Designing an antibody Fv against a Burkholderia transcriptional regulator

The site on this transcriptional regulator from the Burkholderia cepacia complex posed a problem of mixed chemistry. Its helices and loops presented arginines, lysines and a glutamate alongside exposed backbone and a few nonpolar side chains. A binder had to accommodate charges of both signs and replace the hydrogen bonds that polar groups give up when they leave water. All structures and changes in binding described here came from computational prediction, and none was measured experimentally.

Target sequence: MSEITQPKPEQIRQIIQKHGVTRSEAAEMVHVSINAWHKWSASEGSGDHRAMPLAAWELLLLKLGEHPSKKLVDA

Starting design: VH: EVQLVESGGGLVQPKGSLKLSCATSGFTFSDYAMHWVRQAPGKDLEWVARIQIKKLNYATYYAASVKDRITISRDDSQSMLYLEMNSLRSEDTAMYYCVRDVLVNNIMLPGFWGQGTTLTVSS VL: EIQMTQTTSSLSASLGDRVTISCRASQDIDGYLNWYQQQPDGAVKLLIYYASNLYSGVPSRFSGSGSGTDYSLTITNLEQEDIATYFCQQRDSTPHTFGGGTKLEIK

Backbone model:
């Protein structure tokens, strides 16, 4: 069973820091601009915040090896 | 004790090639991303390249100034980091540092530096 | 590519002084900034990570502050061992650019 739920901005920032991944690299991993990434990681009380799509969050977790039930394998 | 020992530097001719090595010990090498950072004589530090761990598919990243001429690689079984350099130019003359990430407060970031090895590209 | 500017290239101060070294990024880096100390012999060590966190083993007379594009390193009660060059580095985006360094001398 997947445990993937909508992340809070703090979770987004913390997971990439855990892996030494820059914000630009993380944005690239999930195929978005750095501006879109900034909005996802912005504090929820700010006017800049936008909720990160669950699909993007799941892809990030897969690429970071942090997905609770699935992993990426080579073709 | 954590050790990072760079080697393989020296004098090379322009357009030549060279492979730098960093022998590591005192930690589980495969757990940490690694970097090369260089410093031309009397100049700023310049980040050159980074290679991630196996969990992140050994992803590599390069500074634009060296892209397509330089390859970072690692051998987890031998605890070695490498920097293969081709088409060398005078601006590649520098001290080259091997740098290991550290994990602190669940943040992975560059924190342990070797003593460096000097590459000189003759003019 | 993000440029990091340390406008002061060298600084002289007396033992016991308080000094502040500035670092400016060409765009908002959201606190993804480290400070490094490079000894005269070339040895480099991490001082401050994520703008304001003191790395293990670093004396508490070092501190970091700032946000957005403007960051600073403060050293209080300067000691002889603080003779070094201080570099900021952003790690918000690749390449992980460094500032030009600030050489600190004790007079």
């Amino acid at each position: 069973m997947s445990e993937i739920t909508q992340p809070k901005p703090e979770q987004i920032r913390q997971i990439i820091q855990k892996h030494g991944v820059t914000r630009s690299e993380a944005a690239e991993m999930v195929h978005v601009s750095i501006n879109a990434w900034h909005k996802w990681s912005a504090s929820e009380g700010s006017g800049d915040h936008r909720a990160m799509p669950l699909a993007a969050w799941e892809l990030l977790l897969l690429k970071l090896g942090e997905h609770p039930s699935k992993k990426l394998v080579d073709a | 004790e954590v050790q990072l020992v760079e080697s393989g530097g020296g004098l090379v001719q322009p357009k030549g090639s060279l492979k730098l090595s960093c022998a590591t010990s005192g930690f589980t090498f495969s757990d940490y991303a690694m970097h090369w950072v260089r410093q031309a004589p009397g100049k700023d530090l310049e980040w050159v390249a980074r290679i991630q761990i196996k969990k992140l598919n050994y992803a590599t990243y390069y500074a634009a100034s060296v892209k397509d001429r330089i390859t970072i690689s690692r051998d987890d079984s031998q605890s070695m980091l490498y920097l293969e350099m081709n088409s060398l130019r005078s601006e590649d003359t520098a001290m080259y540092y091997c740098v290991r990430d550290v994990l602190v407060n669940n943040i992975m970031l560059p924190g342990f530096w070797g003593q460096g090895t000097t590459l000189t590209v003759s003019s | 590519e993000i440029q990091m500017t340390q406008t002061t290239s060298s600084l002289s101060a007396s033992l016991g002084d308080r000094v502040t070294i500035s670092c400016r990024a060409s765009q908002d880096i959201d606190g993804y900034l480290n400070w490094y100390q490079q000894q005269p012999d070339g040895a480099v060590k991490l001082l401050i990570y994520y703008a304001s966190n003191l790395y293990s083993g670093v004396p508490s007379r070092f501190s970091g502050s700032g946000s957005g594009t403007d960051y600073s390193l403060t050293i209080t009660n300067l000691e002889q061992e603080d003779i070094a060059t201080y570099f900021c580095q952003q790690r918000d985006s690749t390449p992980h650019t460094f500032g030009g360094g600030t050489k600190l001398e004790i007079k």

Numbering runs sequentially along each chain, without an antibody numbering scheme. Binder residues carry the label VH or VL, and unlabelled residues belong to the target. Each mutant was built on the current lead, initially the starting design.

The first mutant had phenylalanine in place of VH Leu56, glutamate in place of VL Asp30 and proline in place of VL Thr94. The leucine had rested against His19 and Leu64, the aspartate had formed a salt bridge with Arg23, and the threonine had hydrogen-bonded to Glu25 and, through its backbone, to Ser24. Predicted affinity decreased sharply. The phenylalanine added Met29, the glutamate switched to Arg13, and the proline lay against Thr22 with neither hydrogen bond, a plausible source of the loss.

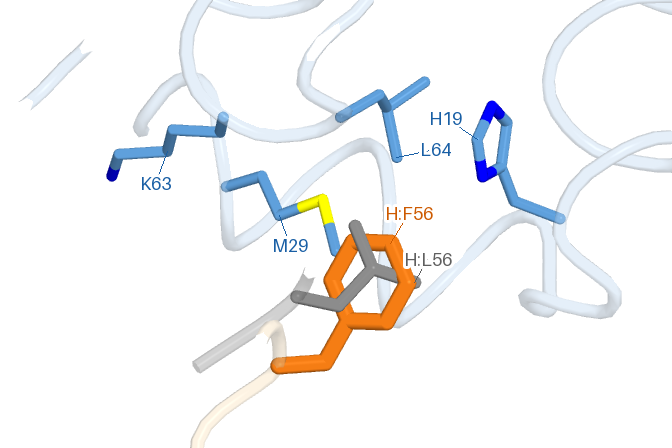
Phenylalanine (orange) in place of VH Leu56 (gray), with target residues His19, Met29, Lys63 and Leu64 in blue. Each close-up shows one of several predicted models, with close polar atoms joined by dashes; some don't hold up in repeat predictions, and the text doesn't count them.

The next mutant carried only glutamate in place of VL Asp30, the partner of Arg23, and proline in place of VL Thr94, the partner of Ser24 and Glu25. Predicted affinity decreased. The new residues again met Arg13 and Thr22, and the pair was unfavorable even without the VH mutation.

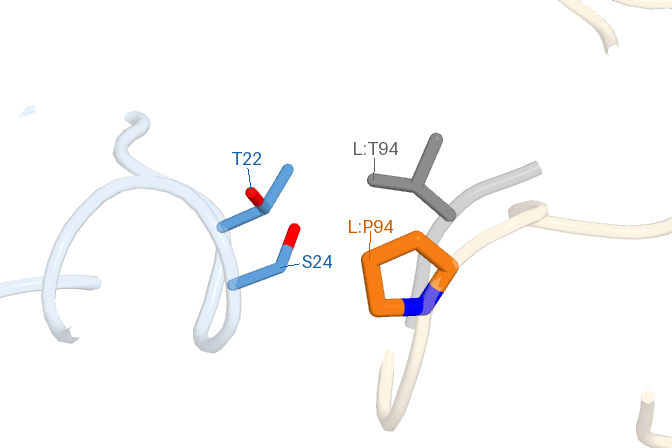
Proline in place of VL Thr94, near Thr22 and Ser24.

Proline in place of VL Thr94, which had bonded to Ser24 and Glu25, was then tried alone. The result was a large decrease in predicted affinity, so the starting design remained the current lead. Proline touched Thr22 and Ser24, but with neither a backbone NH nor a hydroxyl it could donate no hydrogen bond, which probably suited this polar patch poorly.

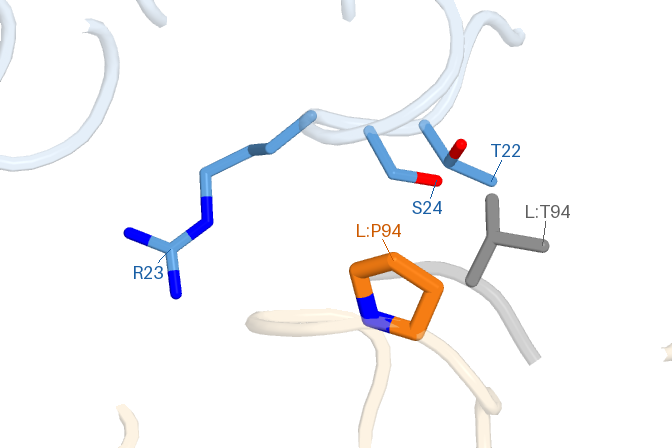
Proline in place of VL Thr94, with Thr22, Arg23 and Ser24.

Glutamate in place of VL Asp30 was next combined with tyrosine in place of VL His96. The old residues had contacted Arg23 and Thr22, respectively. Predicted affinity increased, and this mutant became the current lead. Both positions kept their partners, while new hydrogen bonds joined VL Arg91 to Gln17 and VL Thr94 to Thr22. The larger side chains may have seated the loops better, though neither could be credited alone.

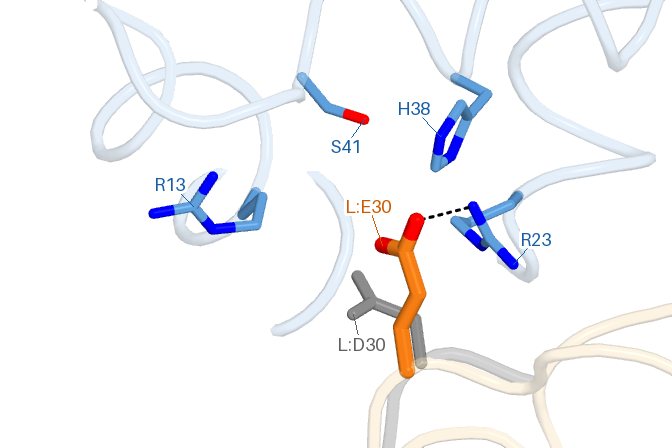
Glutamate in place of VL Asp30, with Arg13, Arg23, His38 and Ser41.

Leucine in place of VL Tyr50 altered a residue that only grazed Gln17. Predicted affinity was essentially unchanged, and tyrosine was retained. Leucine grazed Gln17 too, suggesting that this position contributed little.

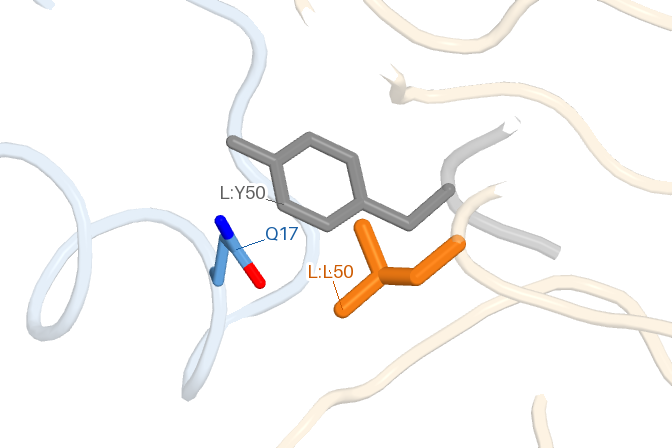
Leucine in place of VL Tyr50, near Gln17.

Another mutant had glycine in place of VH Leu56 and leucine in place of both VL Tyr50 and VL Arg91. The original leucine had touched Leu64, the tyrosine had skimmed Gln17, and the arginine had hydrogen-bonded to Gln17. Predicted affinity decreased greatly, and the Fv could not be placed reliably on the target. Since the tyrosine mutation had been neutral alone, losing the nonpolar VH side chain, the arginine or both was the likelier cause.

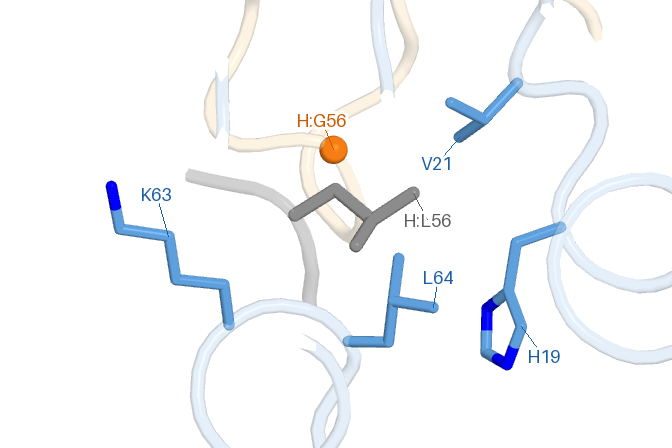
Glycine in place of VH Leu56, with His19, Val21, Lys63 and Leu64.

Serine in place of VL Glu30, proline in place of VL Tyr50 and glutamine in place of VL Asp92 came together. Both acids had formed salt bridges with Arg23, while the tyrosine had lain at the edge of Gln17. A steep decrease in predicted affinity followed. Serine and the glutamine backbone hydrogen-bonded to Arg23, and proline made no lasting contact. Removing both countercharges probably hurt, and neighboring bonds to Gln17, Thr22 and Ser24 also disappeared.

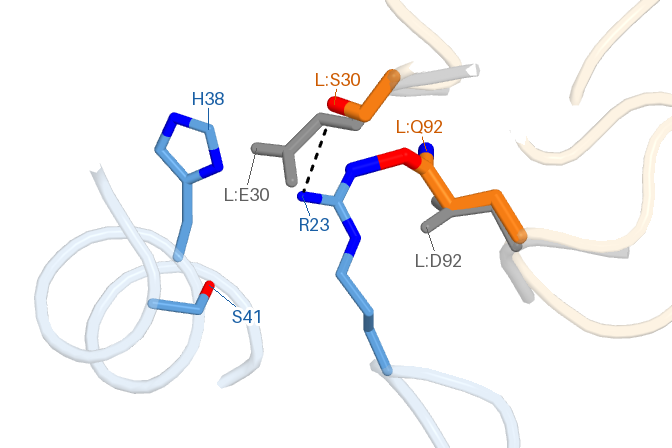
Glutamine in place of VL Asp92 and serine in place of VL Glu30, with Arg23, His38 and Ser41.

The next mutant had valine in place of VL Ile29, asparagine in place of VL Ser93 and aspartate in place of VL Thr94. The isoleucine had brushed Arg23, the serine had bonded to Ser24, and the threonine to Thr22, Ser24 and Glu25. Predicted affinity held about level, and the mutations were not kept. Valine had no persistent partner, but asparagine bonded to the Ser24 backbone and aspartate preserved the Thr22 and Ser24 bonds. New hydrogen bonds from VH to Glu25 may have offset the aspartate's like charge nearby.

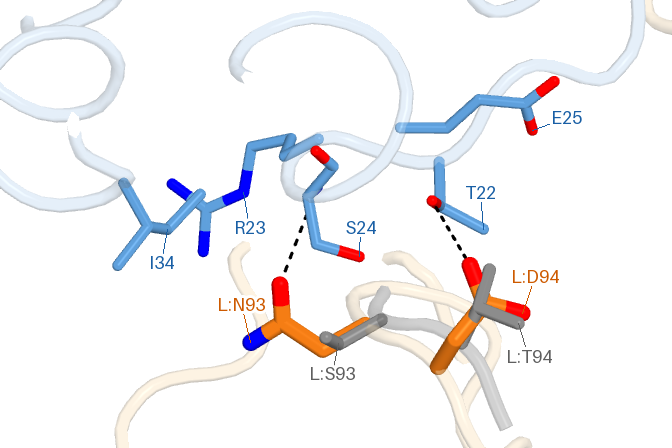
Aspartate in place of VL Thr94 and asparagine in place of VL Ser93, with Thr22, Arg23, Ser24 and Glu25.

Phenylalanine in place of VL Glu30 changed one of the acids paired with Arg23. Predicted affinity increased, making this the current lead. The ring lay against Arg13, and VH Leu103 and VH Met108 gained contact with Lys18. Aromatic rings pack well on arginine, which may have been worth more than an exposed salt bridge competing with water.

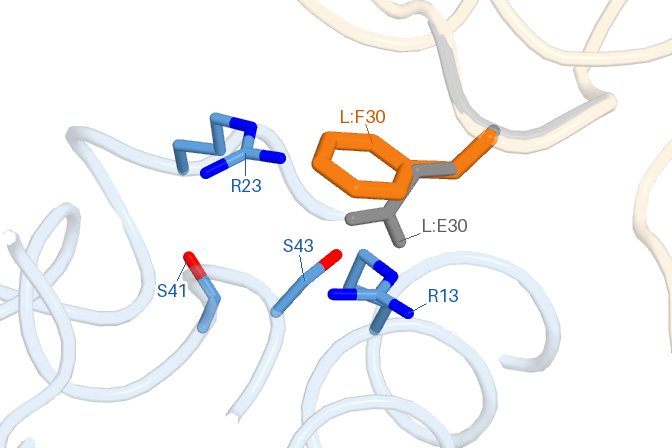
Phenylalanine in place of VL Glu30, with Arg13, Arg23, Ser41 and Ser43.

Asparagine in place of VL Asp92 changed a residue that held Arg23 by a salt bridge and a backbone hydrogen bond. Predicted affinity decreased. Asparagine still hydrogen-bonded to Arg23, but the salt bridge was gone and VL Phe30 left Arg13. Because the two side chains are nearly the same size, the charge was probably what mattered.

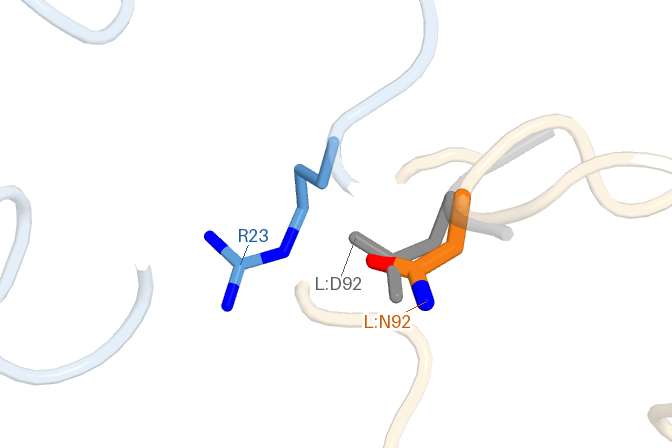
Asparagine in place of VL Asp92, beside Arg23.

Phenylalanine in place of VH Leu56 was then joined by aspartate in place of VH Asn106 and leucine in place of VL Tyr55. The old leucine had only skimmed His19, Val21, Met29 and Leu64, the asparagine had rested on Lys18, and the tyrosine had lacked a stable contact. Predicted affinity increased, and all three mutations entered the current lead. Phenylalanine packed against the residues that leucine had skimmed, while aspartate added a salt bridge to Lys18 and a backbone hydrogen bond to Gln14. VL Leu55 found no partner, and VL Tyr32 gained a bond to Gln14. Fuller packing and charge pairing were both plausible contributors, but their effects were not separated.

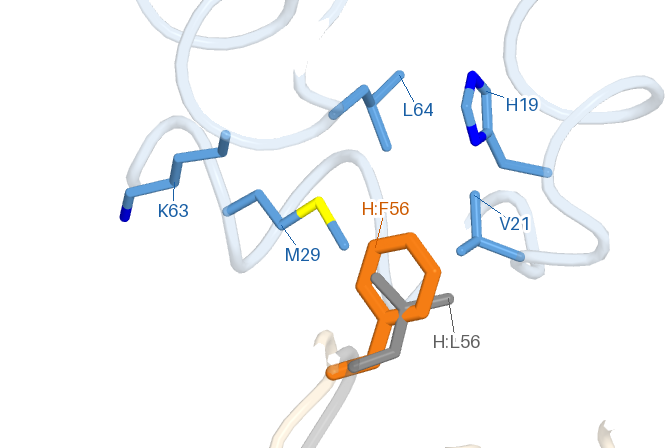
Phenylalanine in place of VH Leu56, with His19, Val21, Met29, Lys63 and Leu64.

Aspartate in place of VH Asn105, which had lightly touched Gln14, was paired with lysine in place of VL Phe30, which had lain on Arg13. Predicted affinity decreased sharply, and no dependable binding arrangement emerged. Repulsion between the lysine and Arg13 or Arg23 was possible, but there were no contacts to confirm it.

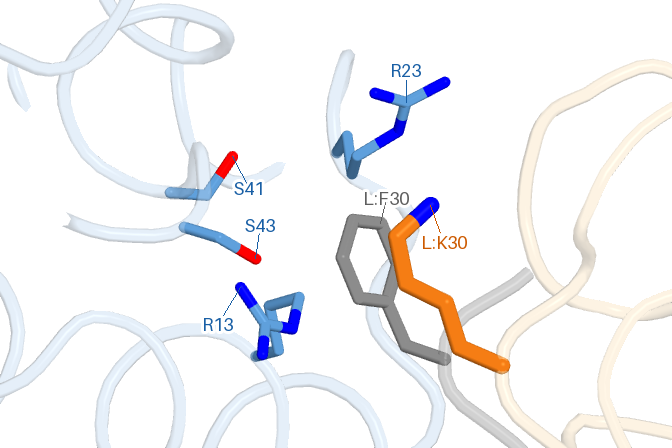
Lysine in place of VL Phe30, with Arg13, Arg23, Ser41 and Ser43.

A further mutant had arginine in place of VH Gln52, glycine in place of VH Asp106 and aspartate in place of VL Phe30. The glutamine had bonded to the Gly20 backbone, the old aspartate to Gln14 and Lys18, and the ring had touched Arg13. There was a large decrease in predicted affinity. The Fv shifted, with arginine reaching Glu25 and the His19 and Gly20 backbone, glycine bonding to the Lys18 backbone, and the new aspartate touching Arg23. These gains apparently could not repay the lost Lys18 salt bridge and Arg13 packing.

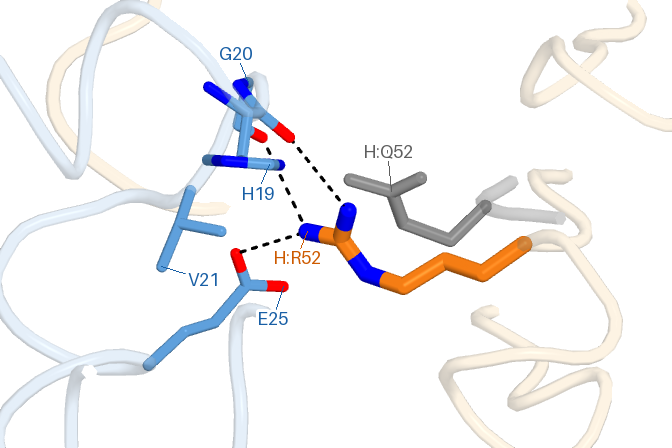
Arginine in place of VH Gln52, with His19, Gly20, Val21 and Glu25.

Valine in place of VL Tyr32 altered a residue that hydrogen-bonded to Gln14 and leaned on Gln17. Predicted affinity decreased greatly, leaving the position of the Fv uncertain. Short and without a hydroxyl, valine probably could supply neither interaction.

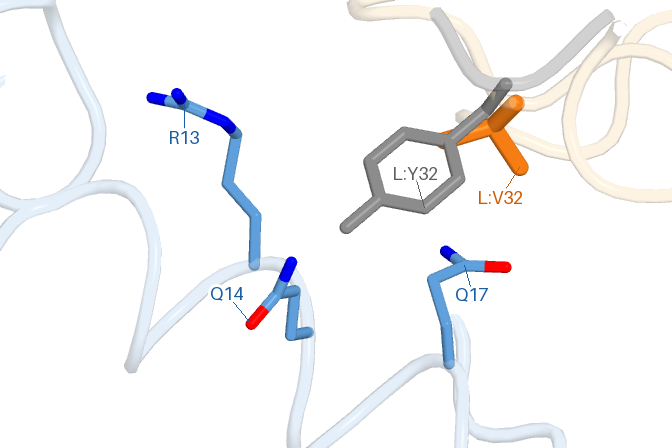
Valine in place of VL Tyr32, with Arg13, Gln14 and Gln17.

Phenylalanine in place of VH Leu103 was combined with lysine in place of VL Arg91 and glycine in place of VL Ser93. The leucine had touched Lys18, the arginine backbone had bonded to Gln17, and the serine to Arg23. Predicted affinity decreased. The first two contacts survived, but glycine scarcely reached Arg23 and VH Asp106 lost its salt bridge to Lys18. Either polar loss could have contributed.

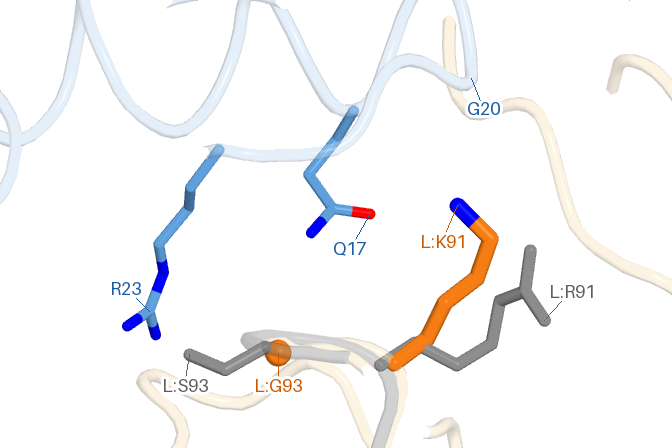
Lysine in place of VL Arg91 and glycine in place of VL Ser93, with Gln17, Gly20 and Arg23.

The best design overall differed from the start by VH Phe56, VH Asp106, VL Phe30, VL Leu55 and VL Tyr96. Its interface was modelled with confidence, and its predicted affinity had increased greatly over the starting design.

Final design: VH: EVQLVESGGGLVQPKGSLKLSCATSGFTFSDYAMHWVRQAPGKDLEWVARIQIKKFNYATYYAASVKDRITISRDDSQSMLYLEMNSLRSEDTAMYYCVRDVLVNDIMLPGFWGQGTTLTVSS VL: EIQMTQTTSSLSASLGDRVTISCRASQDIFGYLNWYQQQPDGAVKLLIYYASNLLSGVPSRFSGSGSGTDYSLTITNLEQEDIATYFCQQRDSTPYTFGGGTKLEIK

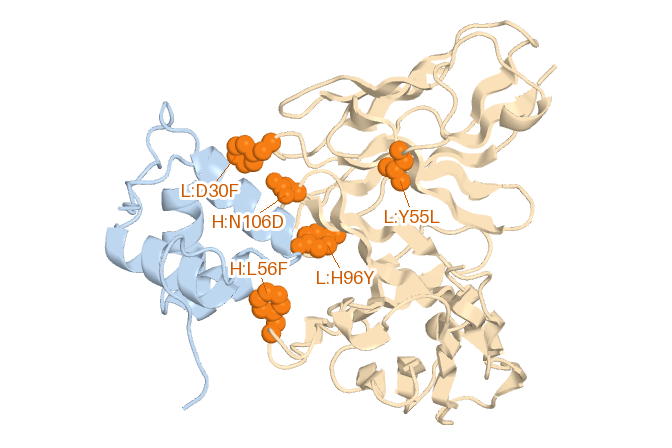
The final complex, with the target in pale blue, the binder in pale orange and the mutated side chains as orange spheres.

The predictions favored a binder that met the target's basic residues with both acids and aromatic rings. Single mutations supported phenylalanine at VL 30 against Arg13, aspartate at VL 92 against Arg23, and tyrosine at VL 32 against Gln14 and Gln17. Aspartate at VH 106 beside Lys18 and tyrosine at VL 96 were favored only in combinations. So was phenylalanine at VH 56, over His19, Val21, Met29 and Leu64, although it had not helped in the first mutant. The modelled interface also retained the salt bridge from VH Arg50 to Glu25 and the backbone bond from VH Met108 to Gln17. The predictions disfavored proline at VL 94, a small side chain at VL 32, loss of the charge at VL 92 and, less certainly, lysine at VL 30 or glycine at contact positions.